# Swapping side chains on a nanobody against ribosomal protein bL21

The target, large ribosomal subunit protein bL21 from Holospora: MYTVLKTGGKQYRVEQGRFLDVERLPCSVGDVLNLDGWSIQLEGAVLPAKILAVSLGEIKSKKVLIFKKKRRHNYRRKRGHRQVLTRVRIESIEI

The starting binder, a 122-residue nanobody: QVQLQESGGGLVQPGGSLRLSCSASGSISSFNLAGWYRQALGKQRELVANIFSNGNIYYIDSVKGRFTISRDNAKNMVYLQMNSLKPEDTAVYFCNALIAGLGPNAEPGDYWGQGTQVTVSS

Backbone model:
């Protein structure tokens, strides 16, 4: 059995106590968030899950430089780009 | 390595009170979040209360108005005052402290105590 958190158009495998960085959420540091997801049972059944998480603050992802080889050619994009993410800890998963 | 030690658990009658204490071997002011969790027999550990370094406090609904979390940074202590105790509050209570790891090259981390038993029974 495992649980998948769905937020910001992305999916994350989660378990109680896990730290993760998710797409930016409209929240303040210390907010407790009710997030949606699914529990995938050993037999393959999919059940809705409610995921409680605490917001720990915002963090910028690692700087990503995107290069294209030669003629395909966004390699001239020299500025680093960092996404703003929300760091959370998973407090509980209720099925 | 940070160590957390709980104390103050015990046996109490319904309607009674207990005060849990958590001492930290490192400075508690360095943690972004401190809190109390509980685990009843045969159940998963659940959040009870959190207190953030900015003063924000969260309680689960079942304890609001009965429990009060606080911290004393000078003494490196986190407390949980538990009033109007019910049999349903019977559990092992764990202290938790957390570093959010928001700085460059920082990693998040948490620390847990060994737990203290609270039993509410007549």

The site was mostly strand surface, where the target's Phe19, Val32 and Leu56 lay alongside its charged Arg87, Arg89 and Glu91. The binder approached with CDR2, CDR3 and part of its framework. Numbering is sequential along each chain and follows no antibody scheme.

Nothing was measured in a lab: every structure and outcome here was computed. Each variant carried swaps in the binder and was compared with the parent sequence, the best design up to that point.

## p.Phe52Tyr

Once p.Phe52Tyr was in the sequence, predicted affinity was lower. The CDR2 phenylalanine had rested against the target's Val29 and Gly30. Tyrosine adds a hydroxyl that may suit this nonpolar contact poorly, though the variant could not be placed with confidence.

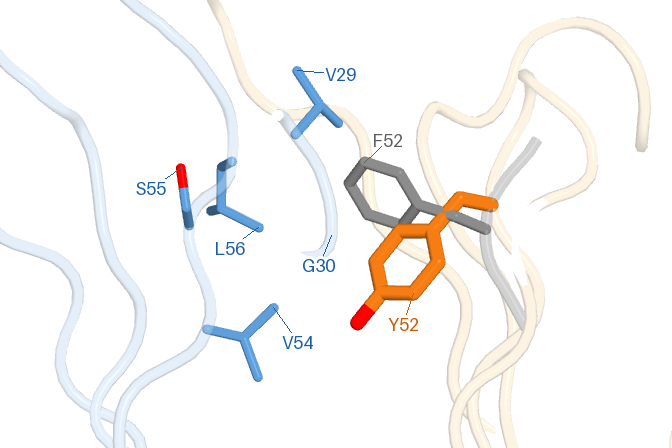
p.Phe52Tyr near the target's Val29 and Gly30, with the old side chain gray, the new one orange and target residues blue. The close-ups each come from a single predicted structure, whose polar contacts are dashed; only those that persist from model to model count as bonds in the text.

## p.Ala106Gly

With p.Ala106Gly, computed affinity fell sharply. This CDR3 alanine had only grazed the target's Arg87, so contacts hardly explain the drop. No reliable pose emerged; perhaps glycine made the loop too flexible.

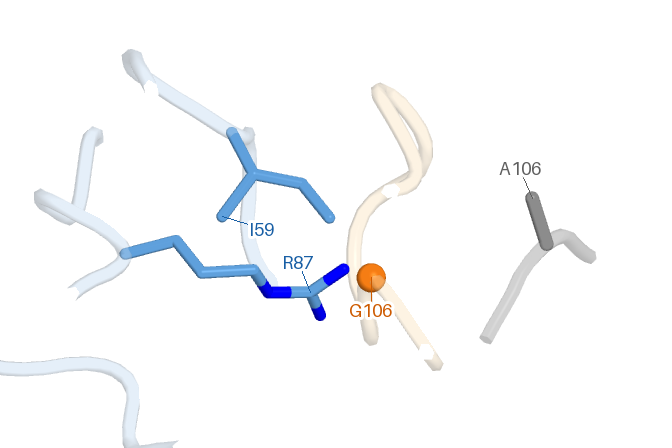
p.Ala106Gly laid onto the parent's pose, with the target's Ile59 and Arg87.

## p.Asn50Gln

After p.Asn50Gln, the binder was predicted to bind more loosely. Asn50 in CDR2 had no stable contact with the target, and the longer amide left the pose uncertain, so the cause was unclear.

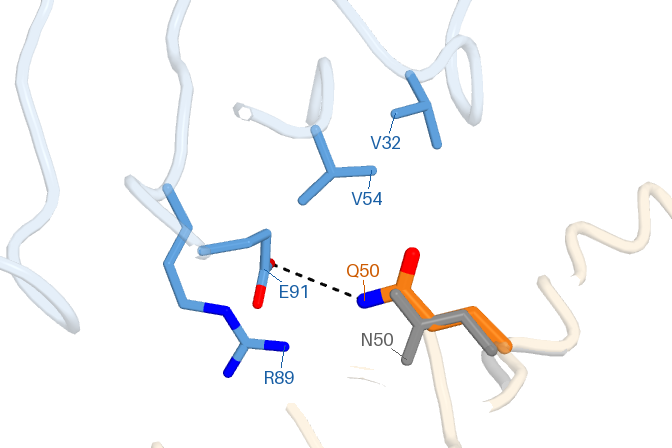
p.Asn50Gln with the target's Val32, Val54, Arg89 and Glu91.

## p.Asn50Asp and p.Asp110Lys

In silico, p.Asn50Asp with p.Asp110Lys lowered affinity greatly and gave no dependable pose. Asp110 in CDR3 had touched the target's Phe19 and formed a salt bridge with its Arg89. Lysine would set like charges together, a plausible cost, although the new acid at binder position 50 may also have mattered.

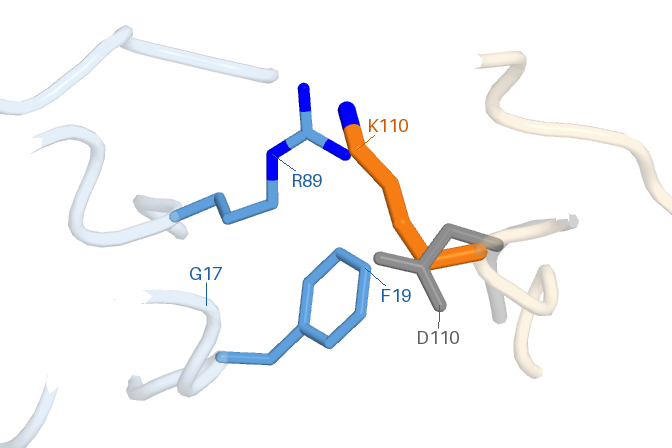
p.Asp110Lys superimposed on the parent's pose, with the target's Phe19 and Arg89.

## p.Leu98Phe and p.Leu102Arg

For p.Leu98Phe with p.Leu102Arg, the prediction was a large loss of affinity. In CDR3, Leu98 had nestled against the target's Phe19, Leu56 and Arg89, and Leu102 against its Gly57 and Arg87. The new arrangement was unresolved, and either a crowding ring or a positive charge beside Arg87 could have been responsible.

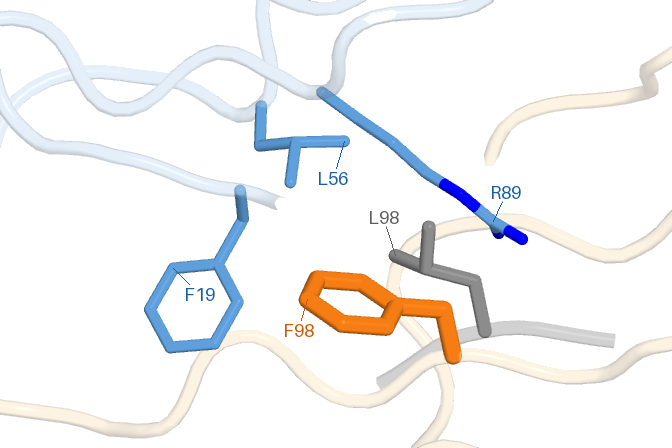
p.Leu98Phe with the target's Phe19, Leu56 and Arg89.

## p.Asn96Asp and p.Asp110Arg

Once p.Asn96Asp and p.Asp110Arg were in place, modelled affinity was far lower, with no trustworthy pose. Both CDR3 residues had held the target's Arg89, Asn96 by a hydrogen bond and Asp110 by a salt bridge. An acid at 96 apparently could not offset a positive charge at 110, though neither was tested alone.

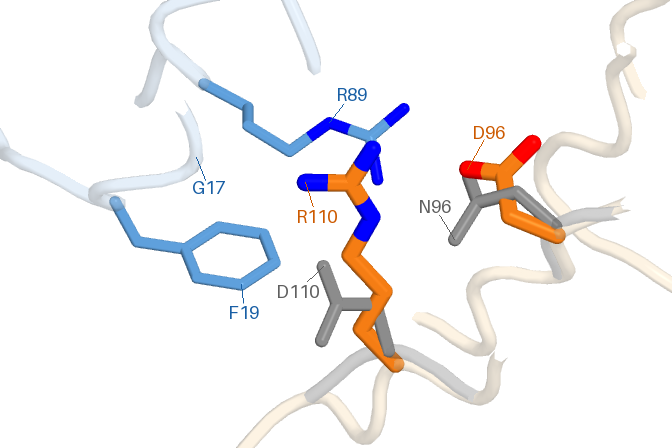
p.Asn96Asp and p.Asp110Arg laid onto the parent's pose, with the target's Phe19 and Arg89.

## p.Phe52Leu

With p.Phe52Leu, predicted affinity fell. Leucine is still hydrophobic, but may cover the target's Val29 and Gly30 less well than the flat ring did. The pose was too uncertain to check.

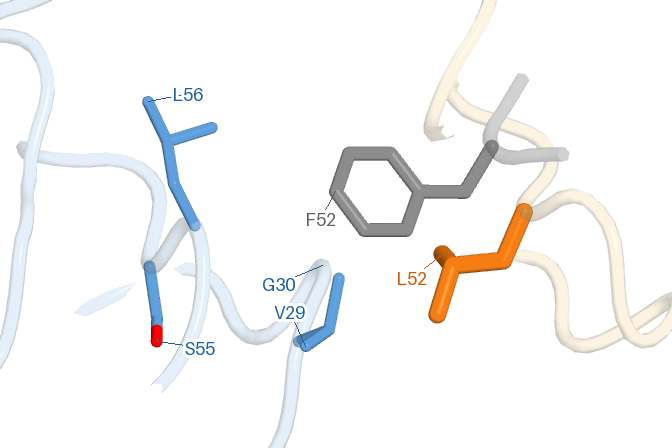
p.Phe52Leu with the target's Val29, Gly30, Ser55 and Leu56.

## p.Leu98Tyr

After p.Leu98Tyr, the binder was expected to bind much more loosely, and it found no convincing placement. This time the aromatic swap came alone, suggesting that the space bounded by the target's Phe19, Leu56 and Arg89 was too tight for a ring.

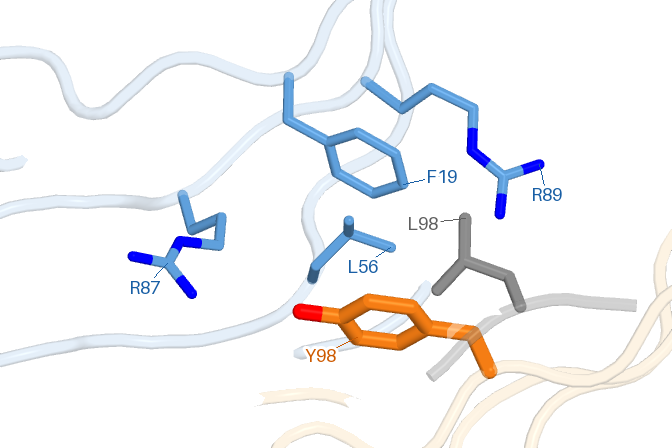
p.Leu98Tyr with the target's Phe19, Leu56, Arg87 and Arg89.

## p.Phe52Arg and p.Leu102Val

In silico, p.Phe52Arg with p.Leu102Val left affinity about unchanged. Arg52 still leaned on the target's Val29 and added a hydrogen bond to its backbone, but no longer covered Gly30, which the binder's Leu33 now met. The shorter Val102 lost steady contact with the target. In CDR3, Pro104 reached the target's Ser61, and a backbone bond to its Arg87 passed from Gly101 to Ala106. Gains and losses may have cancelled, and the parent sequence stayed.

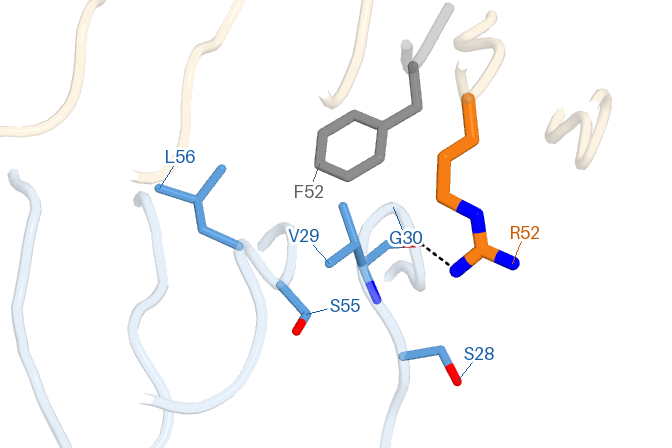
p.Phe52Arg with the target's Ser28, Val29 and Gly30.

## p.Asn56Met

The predicted outcome of p.Asn56Met was a steep loss of affinity. Asn56 in CDR2 had hydrogen-bonded to the backbone of the target's Val29. Methionine's side chain cannot donate such a bond, which may be why no settled pose appeared.

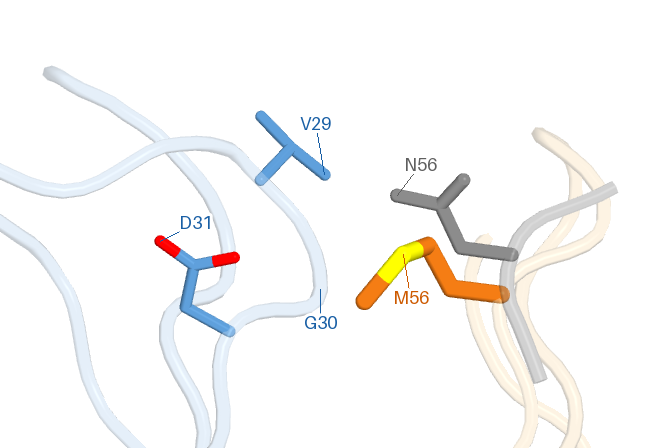
p.Asn56Met with the target's Val29, Gly30 and Asp31.

## p.Pro108Tyr

Once p.Pro108Tyr was introduced, computed affinity was much lower and the pose doubtful. The CDR3 proline had sat against the target's Phe19 and Arg87. Tyrosine adds bulk and frees the backbone, and either could have disturbed that fit.

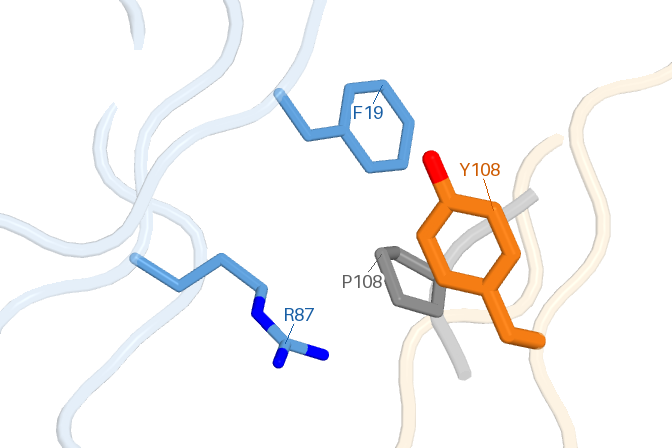
p.Pro108Tyr with the target's Phe19 and Arg87.

## p.Leu98Val

With p.Leu98Val, predicted affinity rose. Valine kept the contacts with the target's Phe19 and Leu56 but let go of Arg89, while the binder's Leu102 newly reached the target's Ile59. A smaller side chain probably let CDR3 settle better, consistent with the losses in both aromatic variants. This became the parent sequence.

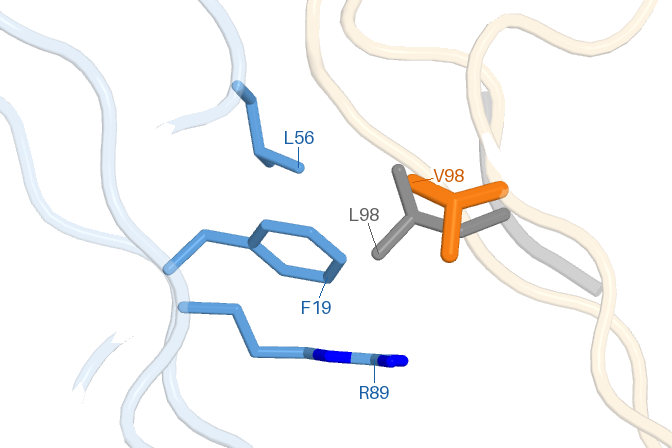
p.Leu98Val with the target's Phe19, Leu56 and Arg89.

## p.Leu33Thr

After p.Leu33Thr, the binder was predicted to bind less tightly. Leu33 in CDR1 had brushed the target's Val54, Leu56 and Arg89, whereas threonine brushed only Leu56. Its hydroxyl may have been unwelcome beside that leucine, but such faint contacts explain little.

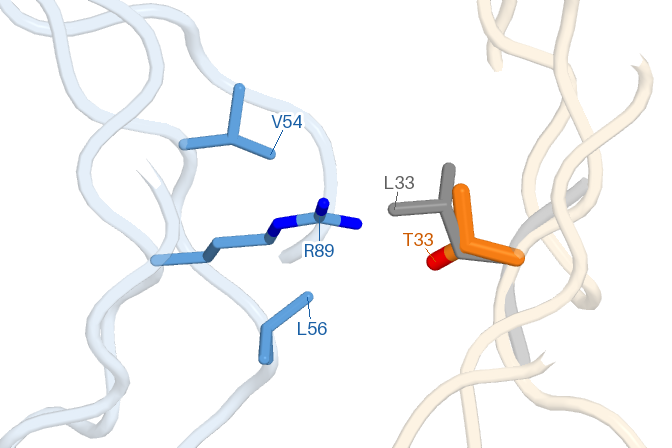
p.Leu33Thr with the target's Val54, Leu56 and Arg89.

## p.Gly101Asn and p.Glu107Pro

In silico, p.Gly101Asn with p.Glu107Pro made little difference to affinity. In CDR3, Asn101 lost glycine's backbone bond to the target's Arg87, position 107 remained marginal, and Leu102 slipped off the target's Gly57 and Ile59. Perhaps in compensation, the binder's Leu47 met the target's Glu91, and its Asn54 bonded to the target's Val29 backbone. The pair was not kept.

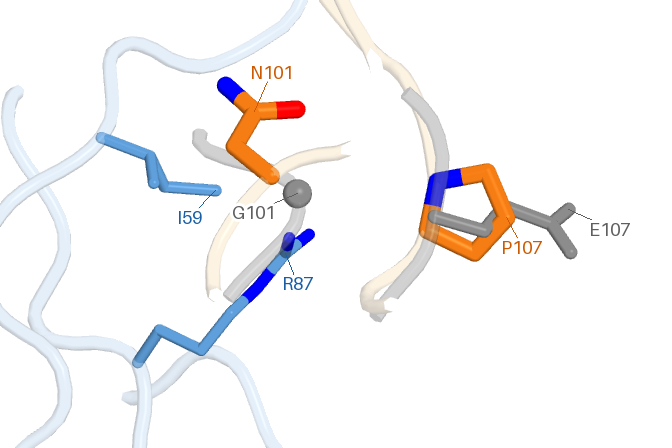
p.Gly101Asn and p.Glu107Pro with the target's Ile59 and Arg87.

## p.Leu33Val and p.Asn56Lys

For p.Leu33Val with p.Asn56Lys, the prediction was a gain of affinity. Lys56 kept the hydrogen bond to the target's Val29 backbone, lay against Gly30 and added a salt bridge to Asp31. Val33 only skimmed the target's Leu56, from which the binder's Val98 withdrew. The binder's Leu47, Asn54 and Ala106 gained contacts with the target's Glu91, Val29 and Arg87, respectively.

Unlike methionine, lysine offers both a hydrogen-bond donor and a charge matching this acidic edge. That is an attractive explanation, but the swaps were not separated. Both entered the parent sequence.

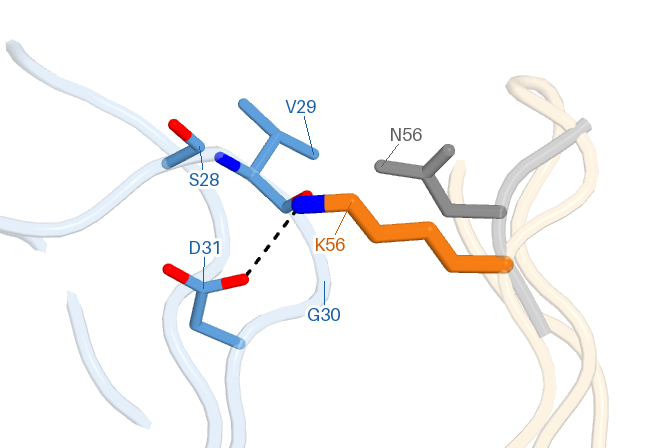
p.Asn56Lys with the target's Val29, Gly30 and Asp31.

## p.Gly101Asn and p.Glu107Pro on the updated parent

Once p.Gly101Asn and p.Glu107Pro were added to this parent, modelled affinity was essentially unchanged. Asn101 traded the backbone bond to the target's Arg87 for packing on Ile59, while Pro107 stayed peripheral. The binder's Asn105 reached the target's Lys62, but its Phe52 left the target's Val29 and its Leu102 left Gly57 and Ile59. The exchange looked even, and the parent sequence stood.

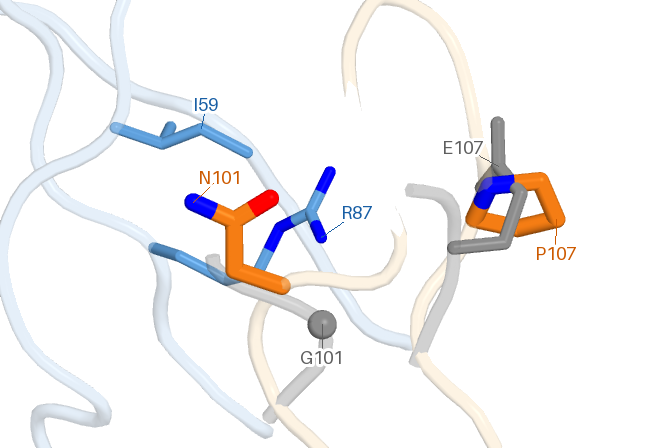
p.Gly101Asn and p.Glu107Pro beside the target's Ile59 and Arg87.

## p.Ala34Leu and p.Ala106Glu

With p.Ala34Leu and p.Ala106Glu, computed affinity rose. The contacts do not say why: CDR1 position 34 had no lasting target contact before or after, Glu106 kept alanine's backbone bond to the target's Arg87, and the binder's Phe52 lost touch with the target's Val29. Leucine may have improved the nanobody's own packing, or glutamate may have suited the nearby positive charge. Both were carried forward.

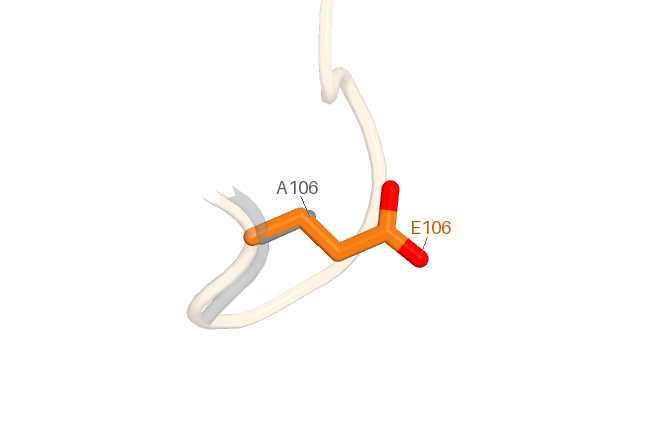
p.Ala106Glu, with no target residue close enough to be drawn.

## p.Phe52Tyr and p.Asn105Asp

After p.Phe52Tyr and p.Asn105Asp, the binder was expected to bind more loosely. Tyr52 lay against the target's Gly30 and Val54 just as phenylalanine had. Asp105 in CDR3 lost a glancing contact with the target's Lys62, despite their opposite charges, and the binder's Val98 regained the target's Leu56. These shifts explain little, though tyrosine alone had also lowered predicted affinity earlier.

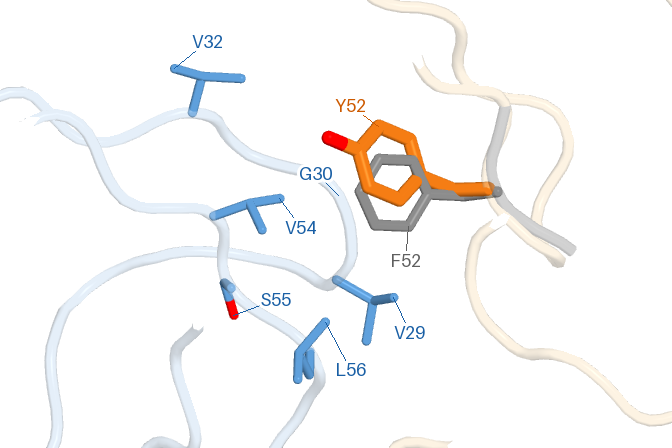
p.Phe52Tyr with the target's Val29, Gly30 and Val54.

## What this target wants

The best design carried p.Leu33Val, p.Ala34Leu, p.Asn56Lys, p.Leu98Val and p.Ala106Glu. It was predicted to bind far better than the start, with a confidently modelled interface.

Its sequence: QVQLQESGGGLVQPGGSLRLSCSASGSISSFNVLGWYRQALGKQRELVANIFSNGKIYYIDSVKGRFTISRDNAKNMVYLQMNSLKPEDTAVYFCNAVIAGLGPNEEPGDYWGQGTQVTVSS

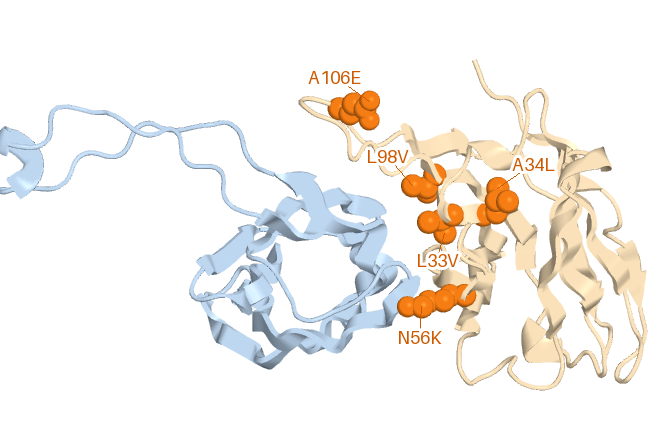
The final complex, with the target pale blue, the binder pale orange and side chains that differ from the start as orange spheres.

In CDR3, the predictions favored compact Val98 and Pro108 against the target's Phe19, with Asn96 and acidic Asp110 holding its Arg89. Binder positions 100, 101 and 106 bonded to the target's Arg87 through their backbones, and Leu102 covered its Gly57 and Ile59, although variants that loosened 101 and 102 could break even.

In CDR2, they favored a hydrogen-bond donor at 56, with lysine also reaching the target's Asp31. Phe52 was preferred to tyrosine or leucine, while arginine was tolerated alongside Val102. The binder's Tyr58 on the target's Val32, and its framework Tyr37 and Leu47 on the target's Glu91, contributed contacts but were never varied.

The predictions argued against aromatic rings at binder positions 98 and 108, methionine at 56, glycine at 106, threonine at 33 and glutamine at 50. Positive charge at 110, facing the target's Arg89, also looked worth avoiding, though it was only tried in paired swaps.